Target, the PadR transcription regulator N-terminal domain-containing protein from Actinomycetes: MAHVILALLLLMPGSLYDLVKRFEASVSLFYSASNGSIKRALDQLLASGQIELADSERQPRGRRVYRVTAAGAEAFHAWATGPISGDLETAMLARVHFLGLLEASERPAVLRGLEARAAAELEGLEAAKGELHGAEVAPEHREVFAWQLATLDYGIGSTRHARDWLRGLIDEADAA

Starting design, a 76-residue minibinder: DRPRAIVDRVARDLGLDPNPSALKPFFETVYDRLEAAEGLGDSEEELERLARIWLLANLWFLRRRERRAEDDDDDD

Computed backbone of the complex, before any changes:
């Protein structure tokens, strides 16, 4: 959460309302967030000195506009180039979505890390399916098992697609 | 009691933590299945195989849900 907010503020300073709109416009397509969780992350980033309030306009009640500090920019860069955690789909889409904020020379290494994570997950899911090959299921459970196994097949297919997609991005990044 | 212990051991062998609230509703269904099978006289080995089959068939969903819960914790 916090690093996505840093990325959005690196693109353009903004208020809580601006960030909510930017989340809804694109990031919410692959990243779930509530207004409360966005506000909580802003408060934490402010308290840690990763963001700061921009100068208020001379109005009776100035709008609270945030910008990223040098510490916040370093924290974003460390995240964008660092270890990959959490759900693969969310992690890879968030990292790829913001790759333009990194130097071009850094992008292939980030993409290779994502591809390696996808390949490792694919291997584990394929091993799980292989173990289920020839599994004997009591007659009263066969239909439920078969349809639940179909969701494992979906997971294998989606993970393989992610790996192949990342390989294509690596090839494009290397050719640039 | 025994069905729960078997499911939890199998889950840990598969790299799943059965304790987080995010996975609890699914694990309750597996506990109920093993409890019913134990009541019908299934051996410990049969119960372990049953637990493994149900966890493996749902492995993609379970790991994805577990990792999303970890994302919330990593913000600390």
């Amino acid at each position: 959460m916090a690093h996505v907010i840093l990325a959005l503020l690196l693109l353009m300073p903004g208020s809580l309302y601006d960030l909510v709109k930017r989340f809804e416009a694109s990031v919410s397509l692959f990243y779930s967030a509530s207004n409360g969780s966005i506000k909580r992350a802003l408060d934490q980033l402010l308290a840690s000195g990763q963001i700061e309030l921009a100068d208020s306009e001379r109005q009776p009640r100035g709008r609270r506009v945030y910008r990223v500090t040098a510490a916040g920019a370093e924290a974003f860069h460390a995240w964008a180039t660092g270890p990959i955690s959490g759900d693969l789909e969310t992690a890879m889409l968030a990292r790829v979505h913001f790759l333009g904020l990194l130097e071009a020379s850094e992008r292939p290494a980030v993409l290779r890390g994502l591809e390696a994570r996808a390949a490792a997950e694919l291997e584990g899911l394929e091993a799980a399916k292989g173990e289920l090959h020839g599994a004997e299921v009591a007659p009263e459970h066969r239909e439920v098992f078969a349809w639940q196994l179909a969701t494992l097949d979906y997971g294998i297919g989606s993970t393989r697609h992610a790996r192949d997609w990342l390989r294509g991005l690596i090839d494009e990044a290397d050719a640039a | 009691d025994r069905p729960r212990a078997i499911v939890d051991r199998v889950a840990r062998d598969l790299g799943l933590d059965p304790n987080p609230s995010a996975l609890k509703p699914f694990f309750e269904t597996v506990y109920d299945r093993l409890e019913a099978a134990e009541g019908l006289g299934d051996s410990e080995e049969e119960l372990e195989r049953l637990a493994r089959i149900w966890l493996l068939a749902n492995l993609w969903f379970l790991r994805r849900r577990e990792r999303r819960a970890e994302d919330d914790d990593d913000d600390d």

The site is a largely helical surface of the target. It combines a nonpolar stretch (Leu125, Ala128, Leu132, Phe145) with polar residues such as Glu131, His141 and Gln148, and an acidic patch at Asp87 and Glu89. The binder lays its third helix along it.

All structures and binding changes here come from computation, not from lab measurements. Each step makes one or more swaps in the best binder so far, called the reference, and is compared with it.

Step 1 pairs p.Arg33Thr with p.Arg67Tyr, and the predicted binding outlook is likely negative. Tyr67 still lies against the target's Gly86 and Asp87 but lacks the arginine's salt bridge to Glu121. Thr33 only grazes the target, as Arg33 does. The binder's Trp54 also loses much of its packing, outweighing perhaps the new contacts at Leu50 and Leu59. Neither swap can be singled out, and both are dropped.

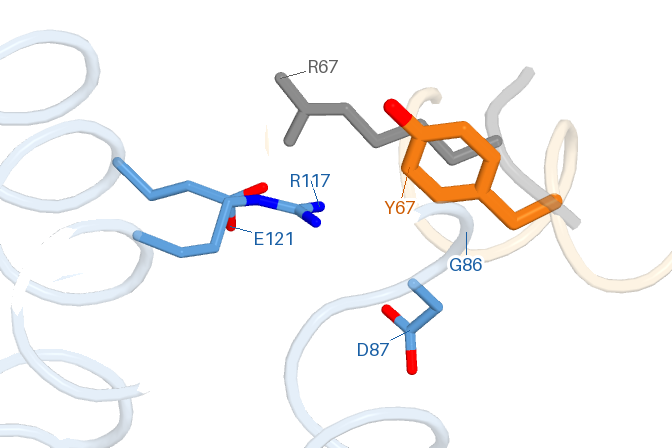
The p.Arg67Tyr swap near target Gly86, Asp87, Arg117 and Glu121, with the old side chain gray, the new one orange and target residues blue. Here and below, any dashes link polar atoms that lie close in one sampled model; some don't hold up in repeat predictions, and the text doesn't count them.

Step 2 scores p.Ala57His, suggesting unchanged binding to the target. In the middle of the third helix, Ala57 rests on the target's Phe145. Histidine also reaches Leu132, Gln148 and Leu149 and hydrogen-bonds to the Phe145 backbone, while the binder's Trp54 loses touch with His141. Gains and losses may cancel, and alanine stays.

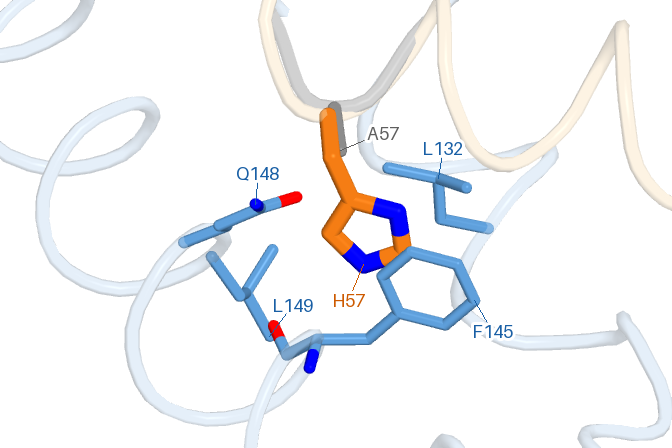
The p.Ala57His swap with target Leu132, Phe145, Gln148 and Leu149.

In step 3, predicted affinity for the p.Ile53Val variant stays about the same. The shorter valine no longer reaches the target's Ala135 but holds on to Leu132 and Phe145, which seem to be the contacts that matter here. The reference keeps isoleucine.

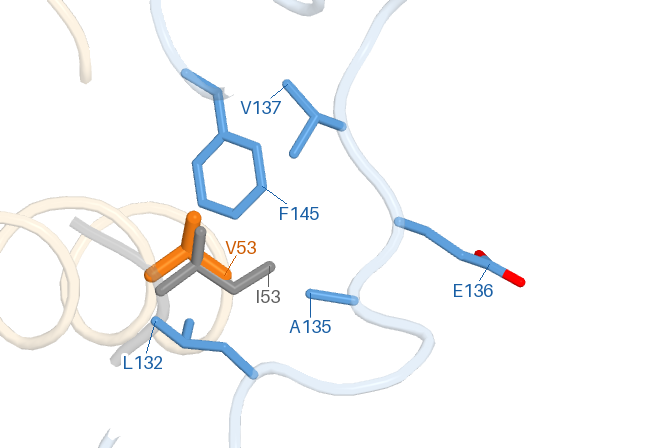
The p.Ile53Val swap with target Leu132, Ala135, Glu136, Val137 and Phe145.

For p.Asn58His, step 4, the modelled outlook is likely negative. The binder's Asn58 hydrogen-bonds to the target's Gln148, whereas the histidine variant cannot be placed reliably. A bulkier ring may be unable to reproduce the small amide's bond, and the swap is dropped.

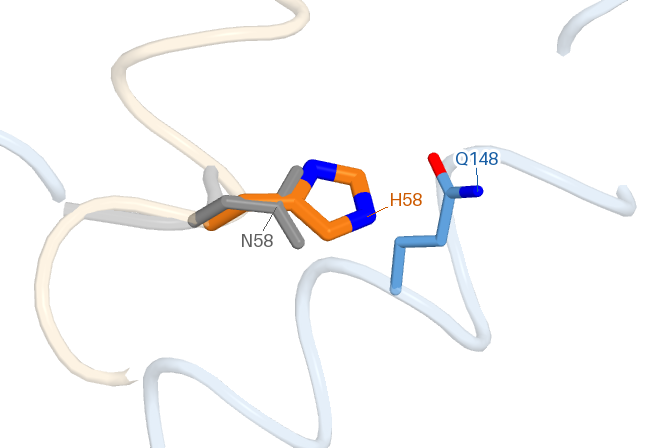
The p.Asn58His swap beside target Gln148.

Scoring p.Trp54Glu in step 5 suggests poorer binding. Trp54 spreads its rings over the target's His141, Val144, Phe145 and Gln148. With glutamate, the prediction settles on no clear arrangement, plausibly because a small charged group cannot cover this partly greasy surface. Tryptophan stays.

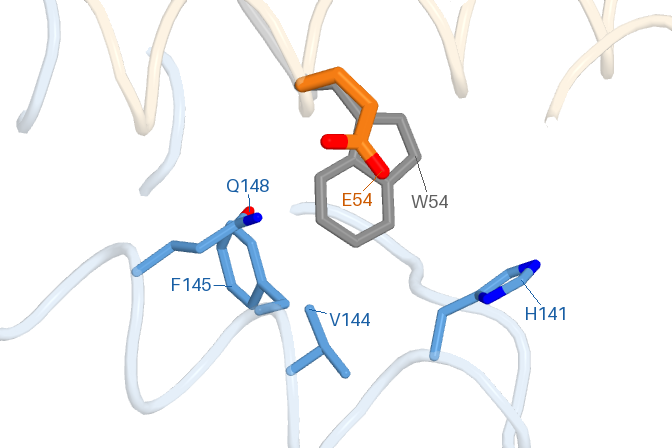
The p.Trp54Glu swap with target His141, Val144, Phe145 and Gln148.

Step 6 makes p.Ala36Glu, and predicted affinity goes up. Ala36, on the second helix, has no lasting contact, but glutamate reaches the target's His141 and hydrogen-bonds to it. The binder's Trp54 gains packing on Val137, and Asn58 on Gln148. Together these apparently outweigh the like charge of the target's nearby Glu140. This variant becomes the reference.

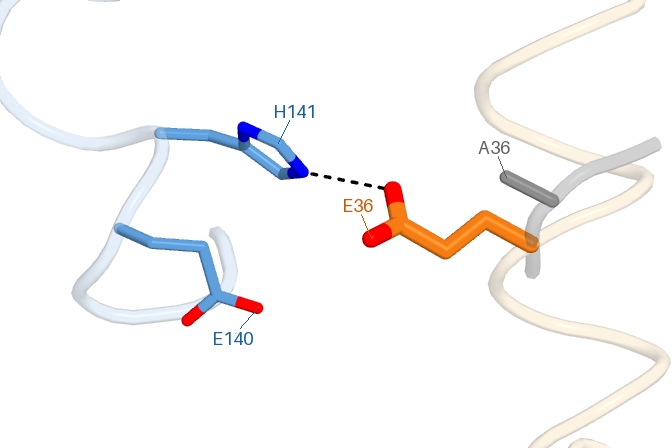
The p.Ala36Glu swap near target Glu140 and His141.

With p.Asn19Asp in step 7, the computed outlook is likely negative. Neither side chain at this loop position holds a contact with the target. Although the binder's Phe61 picks up Thr151, Glu36 loses its bond to His141 and Trp54 leaves Val137. The effect looks indirect, the contacts do not show its cause, and the swap is dropped.

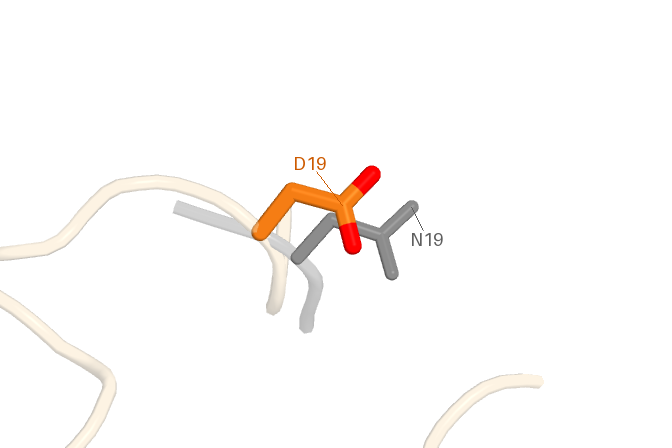
The p.Asn19Asp swap, with no target residue close enough to draw.

Step 8 scores p.Ala57Gly and suggests essentially unchanged binding. In the reference, Ala57 sits on the target's Phe145 and Leu149. Glycine only brushes these and their neighbours, and the binder's Trp54 loses its packing on Gln148. Since histidine is also neutral, the position appears tolerant of size. Alanine is retained.

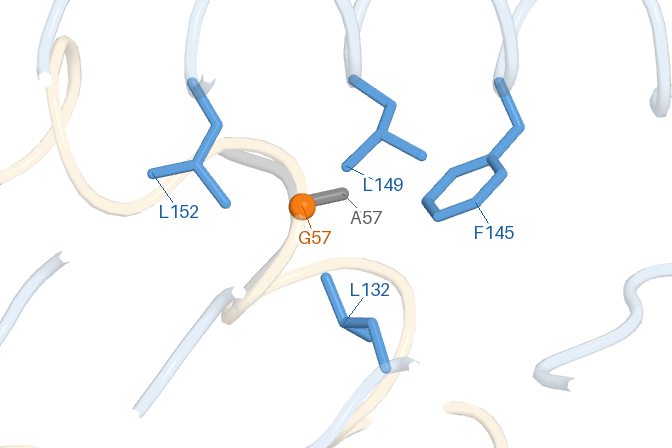
The p.Ala57Gly swap with target Leu132, Phe145, Leu149 and Leu152.

In step 9, predicted affinity for p.Phe61Val goes up. Phe61 lies on the target's Thr151 in the starting design but has no stable contact in the reference, and valine only skims that threonine. The contacts do not explain the gain, though shedding an idle, bulky ring may help the helix settle. Val61 joins Glu36 in the reference.

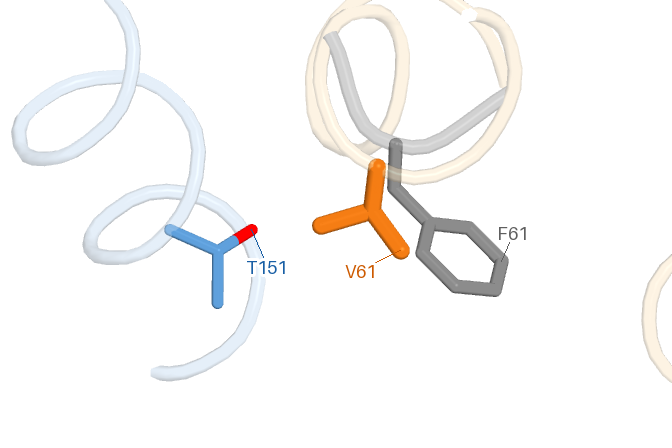
The p.Phe61Val swap beside target Thr151.

Step 10, p.Arg52Glu, has a likely negative predicted outlook. Arg52 lies along the target's Glu131 and forms a salt bridge with it. Glutamate keeps neither interaction, as expected when one acid faces another. Arginine stays.

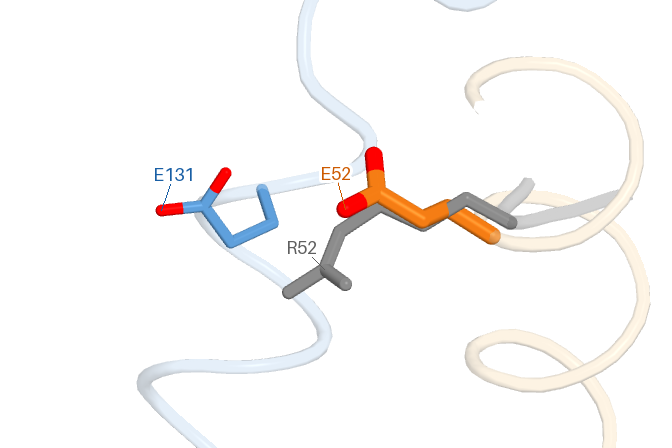
The p.Arg52Glu swap opposite target Glu131.

Scoring p.Leu59Asn in step 11 suggests much poorer binding. Leu59 makes only light contact with the target's Leu125 and Ala128, yet the asparagine variant has no dependable docked position. So slight a contact hardly accounts for the drop. A polar amide may suit this nonpolar edge badly, or the leucine may support the binder's own fold. The swap is dropped.

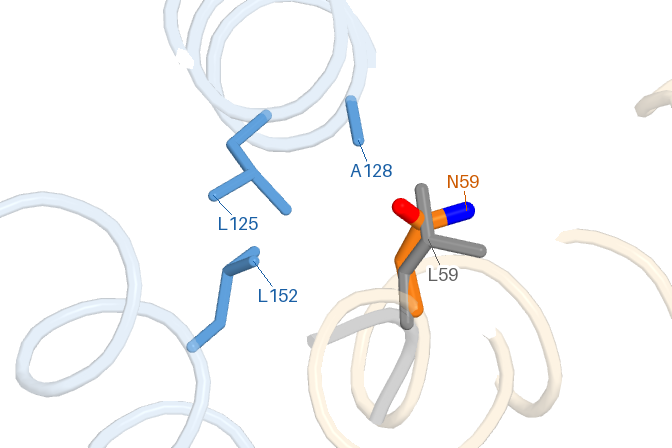
The p.Leu59Asn swap with target Leu125, Ala128 and Leu152.

At step 12, predicted affinity for p.Asp76Phe stays about level. The binder's C-terminal aspartate forms a salt bridge with the target's Arg40, while phenylalanine just grazes Arg40 and Gln44. An exposed bridge at a chain end probably contributes little. The reference is unchanged.

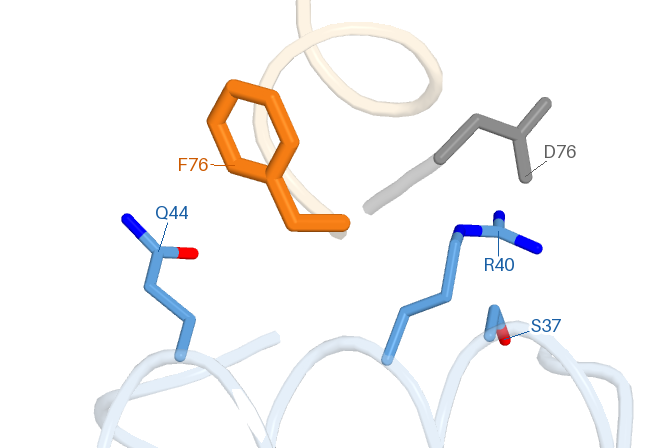
The p.Asp76Phe swap near target Ser37, Arg40 and Gln44.

For p.Leu56Phe in step 13, the modelled outlook is strongly negative. Both side chains sit against the target's Ala128, Glu131 and Leu132. With the ring in place, however, the binder's Arg52 loses its packing on Glu131 and Ile53 its packing on Val137. Phenylalanine seems too large for the space and may push its neighbours off the surface. Leucine stays.

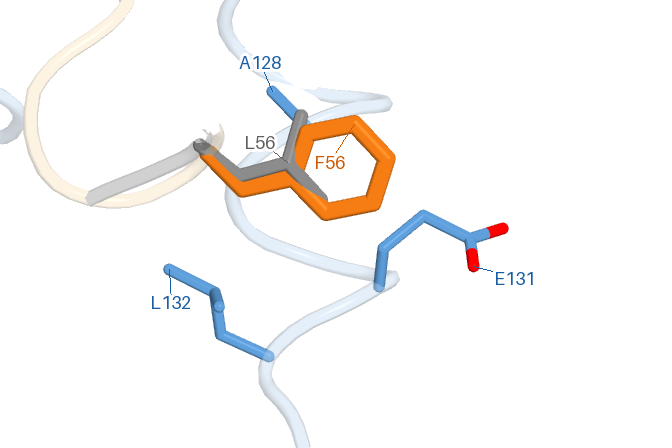
The p.Leu56Phe swap with target Ala128, Glu131 and Leu132.

Step 14 scores p.Arg68Lys, suggesting much the same binding. Lysine still rests on the target's Asp87 but lacks the arginine's salt bridge to it. Keeping a positive charge near the acidic patch may be enough. The reference keeps arginine.

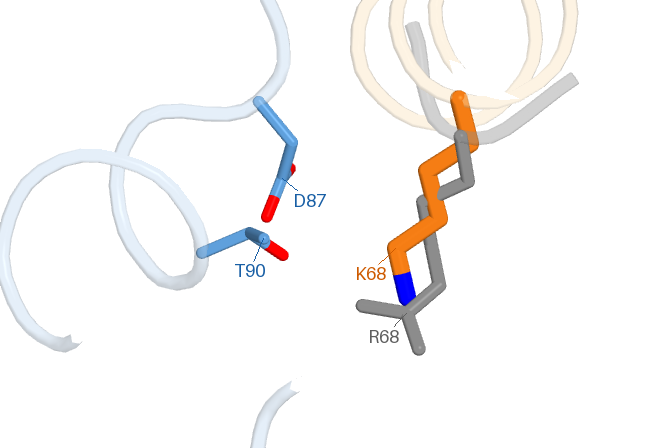
The p.Arg68Lys swap near target Asp87 and Thr90.

Step 15 combines p.Thr29Phe with p.Arg67Gly, and predicted affinity goes up. On the second helix, Thr29 has no regular contact, whereas phenylalanine lightly meets the target's Val144 and Gln148. Gly67 gives up close packing on Gly86 and Asp87 and the bridge to Glu121, but also removes a positive charge near the target's Arg117. Meanwhile the binder's Arg33 packs on and hydrogen-bonds to His141, and Arg64 settles against Glu89.

Neither swap can take the credit alone. Tyrosine at 67 removes the same charge in step 1 without a net gain, so relief of repulsion is an uncertain explanation. Both swaps enter the reference.

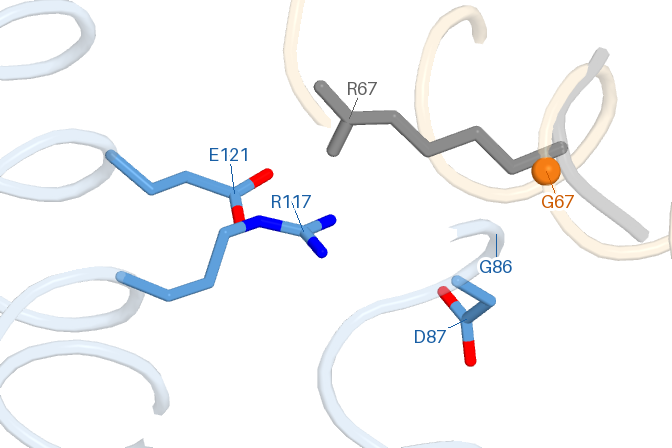
The p.Arg67Gly swap near target Gly86, Asp87, Arg117 and Glu121.

Step 16, p.Lys24Asp, has a likely neutral computed outlook. Neither residue at this second-helix position engages the target, which probably explains why reversing the charge matters so little. Lysine stays.

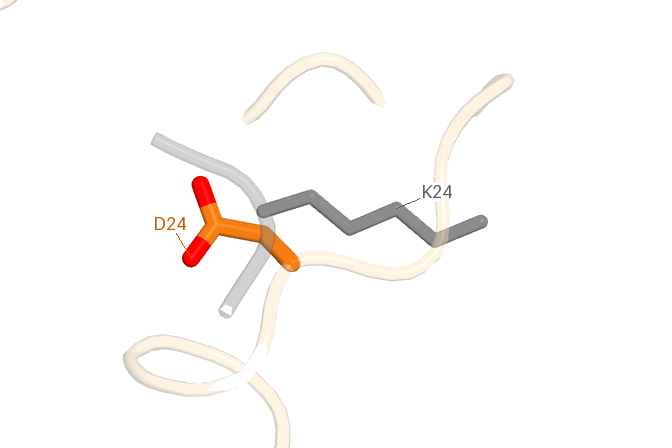
The p.Lys24Asp swap, with no target residue within drawing range.

The best design carries p.Thr29Phe, p.Ala36Glu, p.Phe61Val and p.Arg67Gly. It is predicted to bind far better than the starting design, and its interface is modelled with confidence.

Final design: DRPRAIVDRVARDLGLDPNPSALKPFFEFVYDRLEEAEGLGDSEEELERLARIWLLANLWVLRRREGRAEDDDDDD

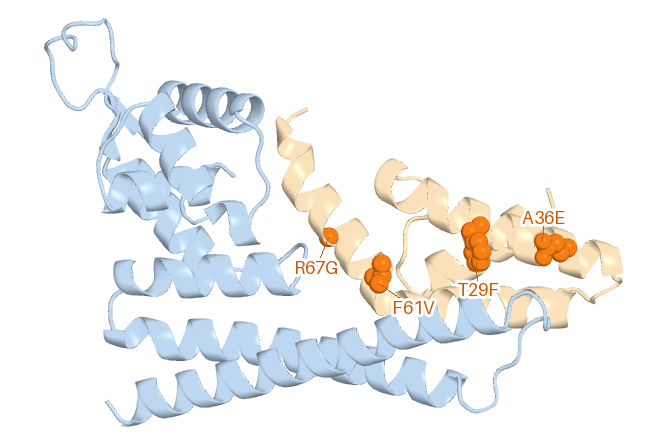
The whole final complex, with the target pale blue, the binder pale orange and side chains that differ from the start as orange spheres.

The predictions favor a binder whose third helix presents a well-fitted nonpolar face. That means a broad aromatic at 54 over the target's Val144 and Phe145, leucine at 56 and 59, and a branched aliphatic residue at 53 against Leu132 and Phe145. Trp60 also lies on the target's Leu125, Tyr154 and Gly155, though no swap tests it. Valine does better than phenylalanine at 61, while 57 accepts glycine, alanine or histidine.

Around that face, they favor matched polar partners: the binder's Arg52 for the target's Glu131, Asn58 for Gln148, and Glu36 for His141, which Arg33 also reaches. The untested Arg64 and a basic residue at 68 face the acidic patch at Asp87 and Glu89. Phe29 and Gly67 are supported only as a pair, and positions 24 and 76 appear to matter little.

The largest predicted penalties come from aromatic bulk at 56 and a polar amide at 59. Also to be avoided are acids at 52, 54 and loop position 19, histidine at 58, and the combination of Thr33 with Tyr67.